# Changing an antibody Fv against an Achromobacter GrlR family protein

An arginine on a β-strand marks the binding site on this GrlR family regulatory protein from Achromobacter, and loops from both antibody chains converge on it. No design here has been made or assayed; structures and binding effects alike are computed.

Target sequence: MIDGLWHIRYVIAGTEFGGVIVVKDGRALGGDGGFIFTGTMQESEKNVVGELQVRQVMKSVAPAIRGLTDYKLKLAGNLSGNSIDIVGEIPSAPGVSLRIHATRHAE

Starting Fv: VH: EVQLVQSGAEVKKPGSSVKVSCKASGGTFKNYDISWVRQAPGQGLEWMGVIFGFNGKPNYAQKFQGRVTITADESTSTAYMELSSLRSEDTAVYYCARREQLGRYFDYWGQGTLVTVSS VL: NFMLTQPHSVSESPGKTVTISCTRSSGSIRVGGAQWYQQRPGSAPTTVIYEGKYRASGVPDRFSGSIDSSSNSASLTISGLKTEDEADYYCQSEKFFSEIMVFGGGTKLTVL

Co-folded model of the target and the binder:
């Protein structure tokens, strides 16, 4: 079960970023300081899969991934207690692999 | 066409420093990261560190923290690796290798630079 | 920190299949990724497999890779061995969040 409020962390070019995502009944909604995330996240036998659309909503926050401002992020991860280690792939940027650590802070 | 061209072989004395250059032609320097990987004679590959093209920040393997400095000059598309306090076990071929930002593999490698540390 | 363990050497006859293993000592190899590099004597390495299973451009179909999460290992499989496949093969994985890369000790493939 992965419903809850999650803090997410990821690193791009030595810089750490943070954001939040709420998972409820397979829906996932969240954002960081300049981008919003919408989509799905589900869990079966500790395996987490999901798909997020990531879209820039503050043009003053520059895109950190190859200039992309609106892209799909395909997620695969493992649930361990209140943590998920996630690998995200971007179909519009083949070869990119974003690593995300998520920690549940509320249910 | 992408090419990584490194500076020539060097012979150094113990206790000195070496600075190896890696000029990246083809492509946009800010879109790529340059790593340094060394290989001692008859030994395997050892990752030393990276410089991120996007923001010029370096990151180092713990083993080399304090002895290695990796820098870049965007205007010449050149990365540099400086290794200080050289010892005989630092004798190796030093490679630079490029990957796309957030890529998981090196798509181009330099030709290698032999650094020999002897008295 | 973690280590990647590979066999020191493997050998097999032309036309046969060989599998080279790479076991990660701590942290998930699936999350850290698994890349495979080929290095012929006197040459720089070249990428063969990335992200556990994808072939780099120009790499023949007879090269394949896989991840086994239960044993925390990656495998490089080369079928239809050719003498040109004789080389050193290195696996590589990444430490999560630090962008630190680690190579395995390498495997010498001999094609007899």
């Amino acid at each position: 079960m992965i419903d809850g409020l999650w803090h997410i962390r990821y690193v791009i070019a030595g810089t750490e970023f943070g954001g939040v995502i709420v998972v409820k009944d397979g829906r996932a909604l969240g954002g960081d300081g300049g981008f919003i995330f919408t989509g799905t996240m589900q869990e079966s036998e500790k395996n987490v899969v999901g798909e997020l659309q990531v879209r820039q909503v503050m043009k003053s926050v520059a895109p950190a991934i190859r200039g992309l401002t609106d892209y799909k992020l395909k997620l695969a991860g493992n649930l361990s207690g209140n943590s998920i280690d996630i690998v995200g792939e971007i179909p519009s940027a083949p070869g990119v692999s974003l690593r995300i650590h998520a920690t549940r802070h509320a249910e | 066409e992408v090419q990584l061209v490194q500076s020539g072989a060097e012979v150094k004395k113990p206790g000195s420093s070496v600075k190896v250059s890696c000029k990246a032609s083809g492509g946009t320097f800010k879109n790529y990261d340059i790593s340094w990987v060394r290989q001692a004679p008859g030994q395997g590959l050892e990752w030393m560190g990276v410089i991120f093209g996007f923001n010029g920040k370096p990151n180092y393997a713990q083993k080399f923290q304090g002895r290695v400095t990796i820098t870049a000059d965007e205007s010449t598309s050149t990365a540099y690796m400086e290794l200080s306090s050289l010892r005989s076990e630092d004798t190796a071929v030093y490679y630079c290798a490029r990957r796309e930002q957030l890529g998981r593999y090196f798509d181009y490698w330099g030709q290698g630079t032999l650094v020999t540390v002897s008295s | 920190n973690f280590m990647l363990t590979q066999p020191h050497s493997v050998s097999e006859s032309p036309g046969k299949t060989v599998t080279i293993s790479c076991t990660r000592s701590s942290g998930s190899i699936r999350v850290g990724g698994a890349q495979w590099y080929q290095q012929r004597p006197g040459s720089a390495p070249t990428t063969v497999i990335y992200e556990g299973k994808y072939r780099a451009s120009g790499v023949p179909d007879r090269f394949s890779g896989s991840i086994d999460s239960s044993s925390n290992s990656a495998s490089l499989t080369i079928s239809g061995l050719k003498t040109e496949d004789e080389a050193d093969y290195y696996c590589q994985s990444e430490k999560f969040f630090s962008e630190i890369m680690v190579f395995g000790g390498g495997t010498k493939l001999t094609v007899l």

Numbering runs sequentially along each chain. Binder residues are marked VH or VL, and unmarked residues belong to the target. At the start, the arginine, Arg99, meets VH Arg104, VL Glu94 and VL Phe96. CDR-H3 also reaches Ser97 and Arg66, while CDR-H2 covers Ala13 to Thr15.

## Round 1: VH Leu102Gly/Arg104Tyr

This variant is predicted to bind far more loosely than the starting design. In the original CDR-H3, VH Leu102 rests against Ile12, Ile65 and Val96, and VH Arg104 hydrogen-bonds to Ser97. The variant has no reliable pose, so neither change can be singled out. The starting design remains the current lead.

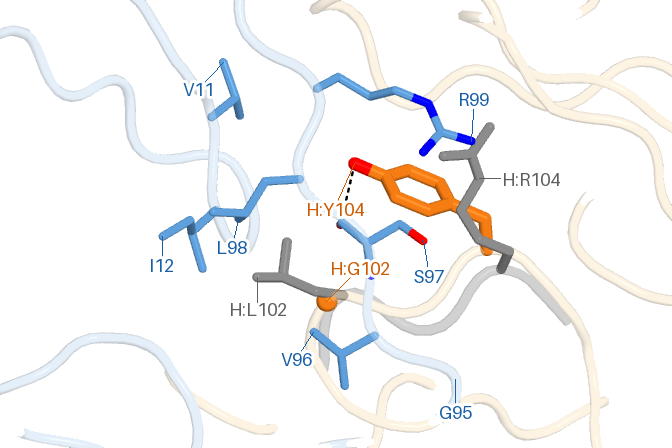
VH Leu102Gly/Arg104Tyr near Ile12, Val96, Ser97 and Arg99, with old side chains gray, new ones orange and target residues blue. Only one of the repeated predictions is pictured each time, with dashes for its possible hydrogen bonds; only those that persist from model to model count as bonds in the text.

## Round 2: VH Lys57Gln and VL Glu99Asp

With these changes, the Fv is expected to bind much less tightly. VH Lys57 hydrogen-bonds to Thr15, while VL Glu99 lies against Val11 and bonds to the Gly14 backbone. Shorter side chains may fail to reach these partners, although the variant's placement is too uncertain to tell.

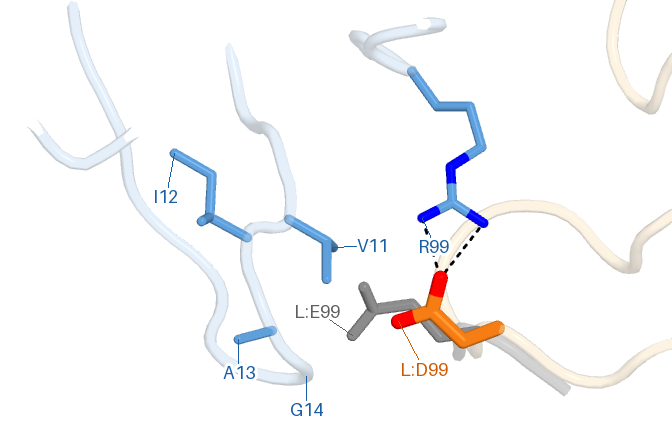
VL Glu99Asp beside target Val11 through Gly14.

## Round 3: VH Phe52Thr and VL Gly32Gln

Taken together, these changes appear in the model to disfavor binding strongly. VH Phe52 covers Ala13 and Gly14, and VL Gly32 grazes Arg99. Losing a flat ring over small residues or crowding the arginine could each be costly, but no dependable structure emerges to distinguish them.

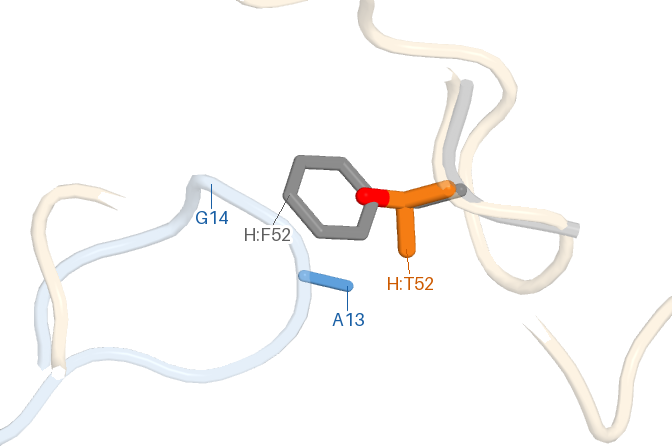
VH Phe52Thr near Ala13 and Gly14, with the variant laid onto the earlier design's pose.

## Round 4: VL Phe96Tyr/Phe97Met

Predicted binding for this CDR-L3 variant is on par with the current lead. VL Tyr96 stays against Arg99 and adds hydrogen bonds to the backbone of Ile100 and His101. VL Met97 keeps the old ring's contacts with Arg9, Tyr10 and His101, trading Val11 for Arg99 and Ile100. The salt bridge from VL Glu94 to Arg99 disappears, perhaps offsetting the gains. Neither change is kept.

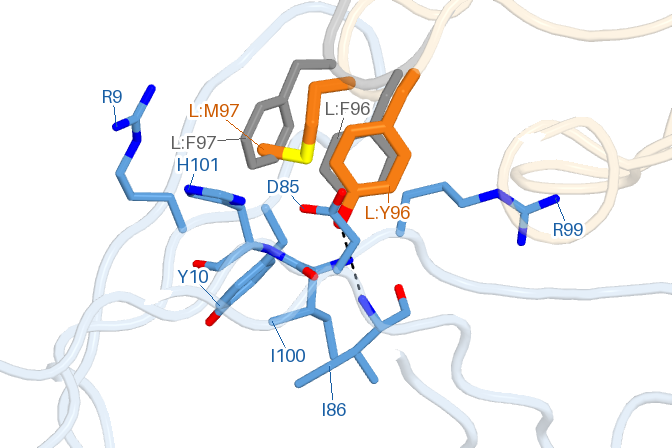
VL Phe96Tyr/Phe97Met among Arg9, Tyr10, Asp85 and Arg99 through His101.

## Round 5: VH Phe52Glu and VL Glu94Arg

With this pair, binding is expected to be far weaker. The VL change turns a salt-bridge partner of Arg99 into a like charge, and the VH change replaces the ring over Ala13 and Gly14 with a carboxylate. Repulsion and lost packing are plausible causes, though the complex cannot be modelled with confidence.

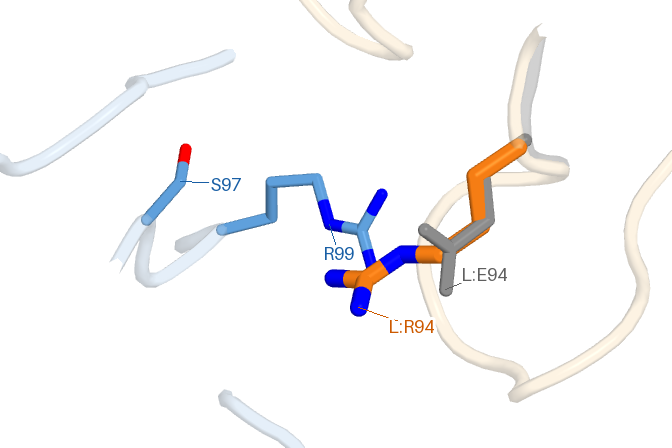
VL Glu94Arg near Ser97 and Arg99, superimposed on the earlier design's pose.

## Round 6: VH Gly103Gln and VL Val31Ile

In combination, these changes are predicted to favor binding. VL Ile31 sits on Asp85 and Val87 as valine does, and VH Gln103, like the glycine, only skims the target. Elsewhere, VL Arg30 gains a hydrogen bond to Asn78 and VL Tyr50 settles against Gly95, so the benefit may be indirect. Both changes enter the current lead.

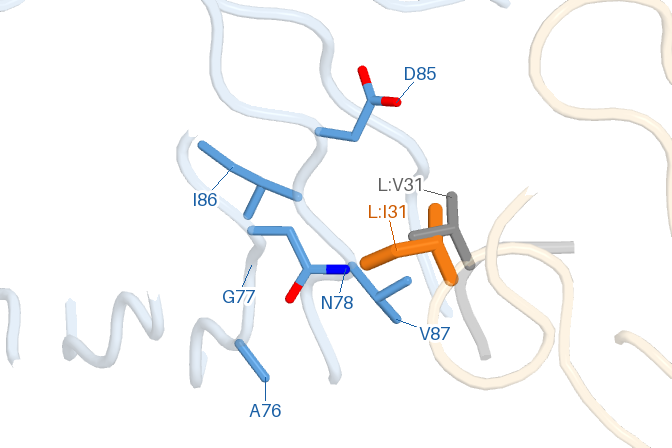
VL Val31Ile beside Asn78, Asp85 and Val87.

## Round 7: VH Leu102His and VL Phe96Tyr

This variant is computed to be a looser binder than the current lead. VH His102 preserves the backbone bond to Ser97 but loses Ile12, and VL Tyr96 gives up Ile100 and His101. VH Glu100 also loses its salt bridge to Arg66. A polar ring may suit the hydrophobic patch poorly, but the losses span both chains.

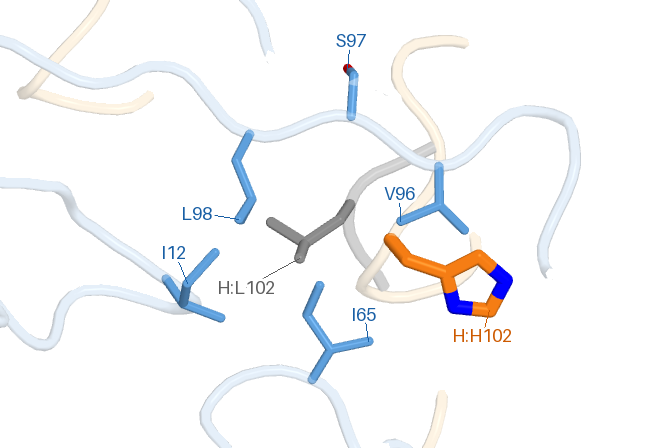
VH Leu102His near Ile12, Ile65 and Val96.

## Round 8: VH Gln101Ile/Arg104Tyr

With these CDR-H3 changes, the Fv is expected to bind less tightly. VH Gln101 hydrogen-bonds to the backbone of Ala64 and Arg66, which an isoleucine side chain cannot do. VH Tyr104 removes a like charge near Arg99 and bonds to it, but forfeits the hydrogen bond to Ser97. The lost polar contacts may outweigh the charge relief.

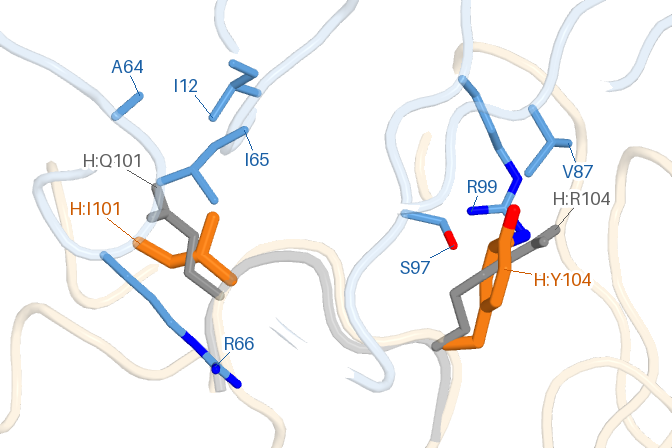
VH Gln101Ile/Arg104Tyr with Ala64, Arg66, Ser97 and Arg99.

## Round 9: VH Arg104Lys and VL Arg30Pro

Jointly, these changes appear to weaken modelled binding. VH Lys104 keeps a positive charge near Arg99 and exchanges the Ser97 hydrogen bond for a backbone bond to Gly95. VL Pro30 loses the arginine's bonds to Gly77 and Asn78 and only brushes Val87. Either loss could account for the result.

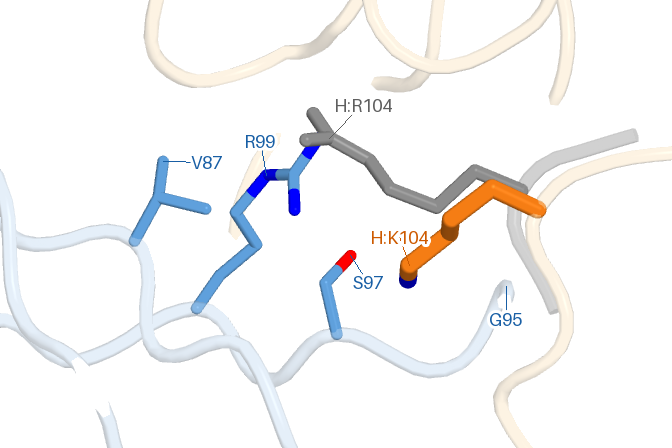
VH Arg104Lys near Gly95, Ser97 and Arg99.

## Round 10: VH Asn55Ser/Glu100Asp and VL Arg30Leu/Tyr50Phe

The prediction for this variant is much looser binding than the current lead. The changes shorten VH Asn55, bonded to the Ala13 backbone, and VH Glu100, paired with Arg66. They also strip polar groups from VL Arg30 at Asn78 and framework VL Tyr50 at Gly95. Without a trustworthy pose, the cause stays unresolved.

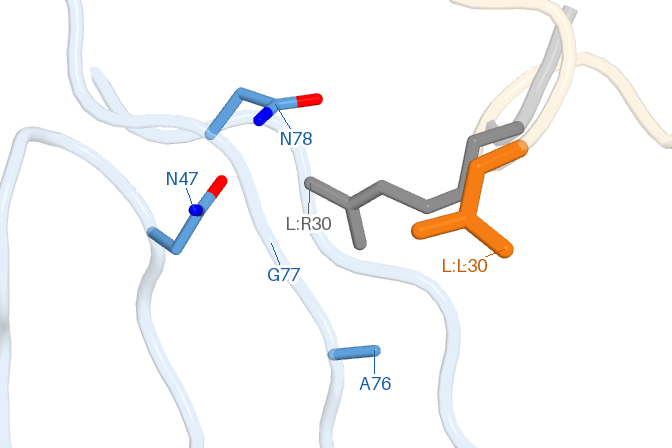
VL Arg30Leu beside Ala76, Gly77 and Asn78.

## Round 11: VH Gln101Glu/Leu102Gly/Arg104Tyr and VL Ser28Asn

With this set, the Fv is expected to bind far less tightly. It alters the CDR-H3 side chains that hold the Ala64 loop, the Ile12 patch and Ser97, along with VL Ser28, which bonds to Asn78. Glutamate cannot donate hydrogen bonds as glutamine does, which may contribute, but the new contacts cannot be reliably assigned.

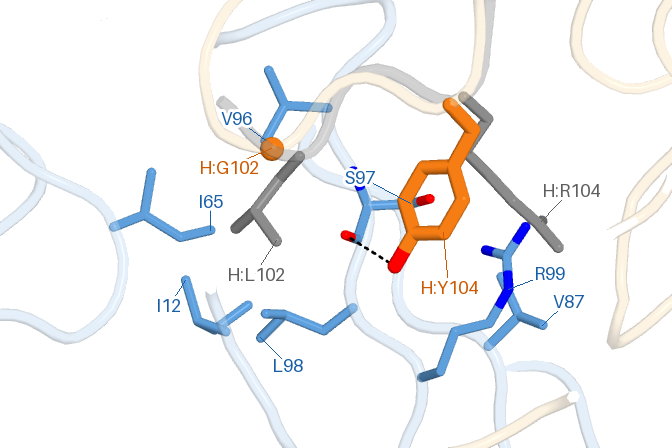
VH Leu102Gly/Arg104Tyr near Ile12, Ile65, Ser97 and Arg99.

## Round 12: VH Leu102Gly and VL Glu94Asp

As a pair, these changes appear binding-neutral in the prediction. VH Gly102 loses the leucine's hydrophobic packing yet retains the backbone bond to Ser97, and VL Asp94 still pairs with Arg99. This suggests that the leucine side chain is dispensable in this setting. The current lead is unchanged.

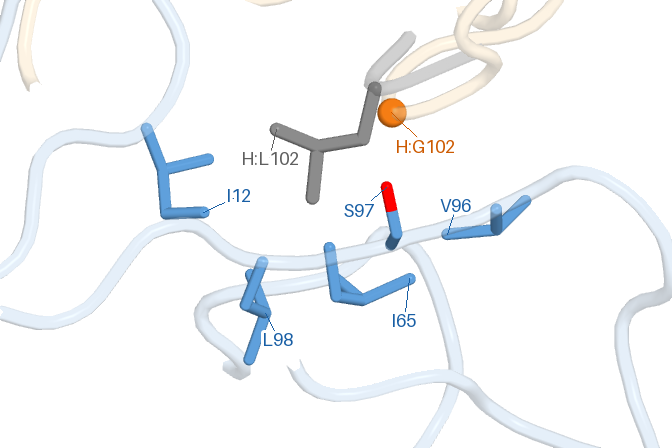
VH Leu102Gly with Ile12, Ile65, Val96 and Ser97.

## Round 13: VL Ile31Arg/Phe97Leu

This variant is predicted to bind more tightly than the current lead, and replaces it. VL Leu97 leaves the ring's contacts along Arg9 to Val11 and lies against Arg99 and Ile100. VL Arg31 touches Asp85 without a salt bridge and loses Val87. The VH Leu102 backbone gains a bond to Arg99, while VL Arg30 releases Asn78. A closer fit around Arg99 may help, but these mixed shifts do not clearly explain the gain.

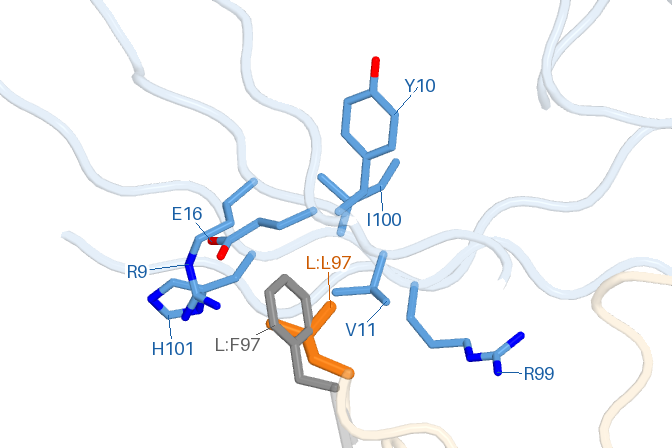
VL Phe97Leu near Arg9 through Val11 and Arg99 through His101.

## Round 14: VH Leu102Gly and VL Gly32Ser

With these changes, weaker binding is expected. VH Gly102 keeps its bond to Ser97 but loses the hydrophobic contacts and the backbone bond to Arg99. VL Ser32 engages Arg99 through its backbone, where glycine has no steady contact, and VL Glu51 gains a salt bridge there. These gains seem not to compensate, and the contacts do not identify the responsible change.

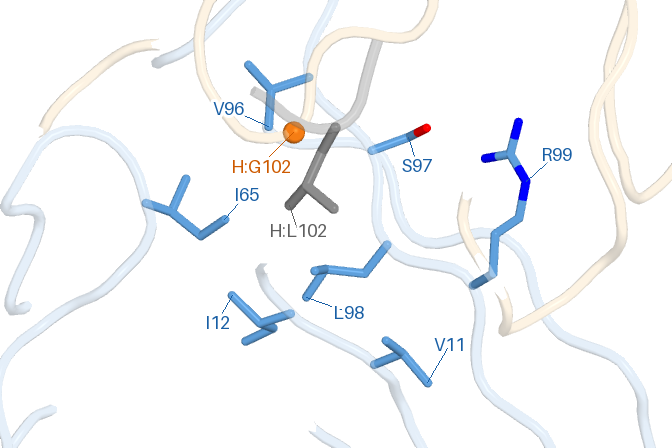
VH Leu102Gly beside Ile12, Val96, Ser97 and Arg99.

## Round 15: VH Phe54Ile/Leu102Gly and VL Ser28Asn/Arg31Ile

Taken as a group, these changes are computed to favor binding, and all pass into the current lead. VH Ile54 gives up the ring's packing on Ala13 and Ala64, and VL Asn28 only grazes Asn78. VH Gly102 again keeps just its Ser97 bond, while VH Arg104 gains bonds to the Gly95 and Ser97 backbone. The restored VL Ile31 meets Asp85 and Ile86, and its backbone bonds to Arg99.

VH Glu100 and VL Glu94 lose their salt bridges, while VH Asn31 gains a hydrogen bond to Arg66. Better main-chain pairing may outweigh the losses, but no single change can take the credit.

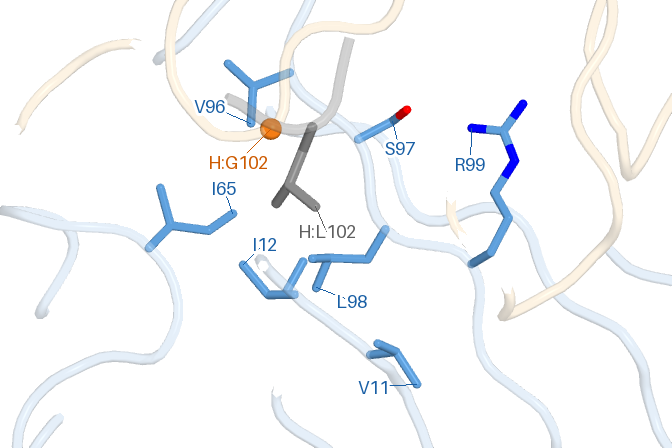
VH Leu102Gly among Ile12, Ile65 and Val96 through Arg99.

## Round 16: VH Asn31Pro and VL Gly33Ala

This variant is modelled as a looser binder than the current lead. In CDR-H1, VH Pro31 rests against Arg66 but cannot reproduce the asparagine's hydrogen bond. VL Ala33, like glycine, hardly meets Arg99, and VL Phe96 loses contact with Ile100. The missing bond and the reduced packing may both contribute.

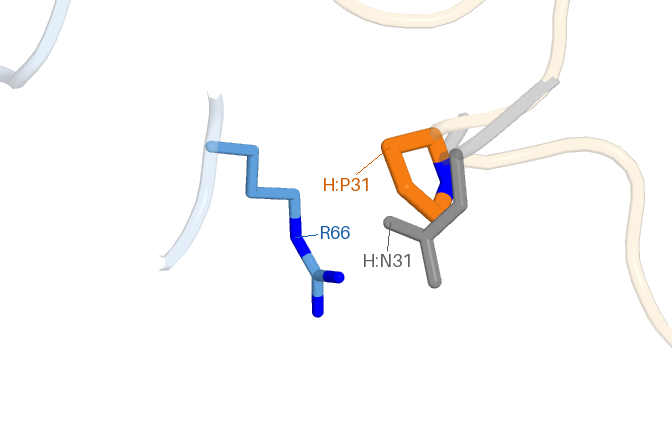
VH Asn31Pro beside Arg66.

## Round 17: VH Gln101Glu/Gly102Leu/Gln103Ala/Arg104Tyr

With these changes, the Fv is expected to bind much less tightly. VH Leu102 recovers Ile12, Ile65 and Val96, and VH Ala103 remains peripheral. However, VH Glu101 merely leans on Arg66, losing the bonds to that loop's backbone, and VH Tyr104 bonds to Arg99 in place of Gly95 and Ser97. Restored packing apparently cannot replace this hydrogen-bond network.

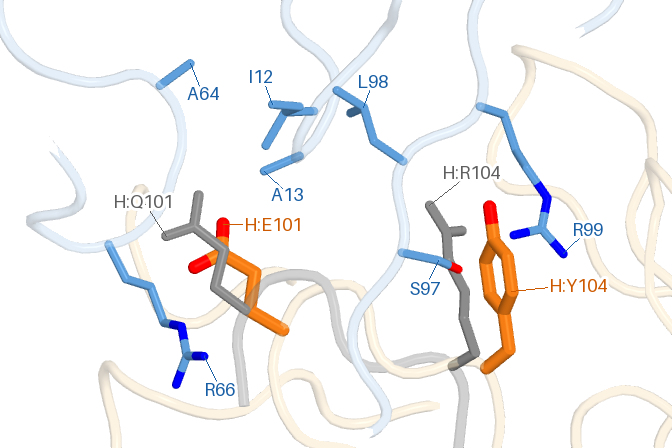
VH Gln101Glu/Arg104Tyr near Ala64, Arg66, Ser97 and Arg99.

## The resulting design and what the target favors

The best design comes from round 15. It has a confidently modelled interface and is predicted to bind far better than the start, from which it differs by VH Phe54Ile/Leu102Gly/Gly103Gln and VL Ser28Asn/Val31Ile/Phe97Leu.

Final Fv: VH: EVQLVQSGAEVKKPGSSVKVSCKASGGTFKNYDISWVRQAPGQGLEWMGVIFGINGKPNYAQKFQGRVTITADESTSTAYMELSSLRSEDTAVYYCARREQGQRYFDYWGQGTLVTVSS VL: NFMLTQPHSVSESPGKTVTISCTRSSGNIRIGGAQWYQQRPGSAPTTVIYEGKYRASGVPDRFSGSIDSSSNSASLTISGLKTEDEADYYCQSEKFLSEIMVFGGGTKLTVL

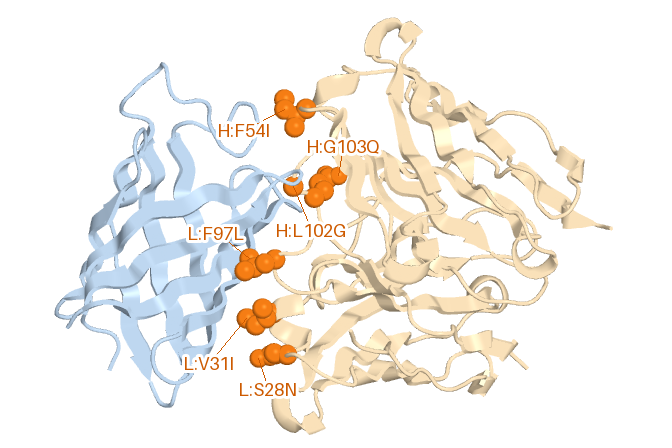
The whole final complex, with the target pale blue, the binder pale orange and side chains that differ from the start as orange spheres.

The predictions favor a CDR-H3 that hydrogen-bonds to the target's backbone: VH Gln101 at Ala64 and Arg66, the main chain of VH position 102 at Ser97, and VH Arg104 at Gly95 and Ser97, despite the like charge nearby. VH position 102 can carry leucine or glycine, although glycine's outcome varies widely with the accompanying changes.

Around Asp85 and Arg99 to His101, they favor hydrophobic side chains, as in VL Ile31, VL Phe96 and VL Leu97, with an acidic partner for Arg99, finally VL Glu51. The stretch from Val11 to Thr15 is held by the ring of VH Phe52 and the polar groups of VH Asn55, VH Lys57 and VL Glu99, while VH Asn31 bonds to Arg66.

Every round combines changes, so preferences at single positions remain inferences. Within that limit, the predictions argue against replacing VH Gln101, VH Arg104 or VH Phe52, shortening the polar side chains around Ala13, placing a positive charge at VL position 94, or putting proline where a side chain supplies a hydrogen bond.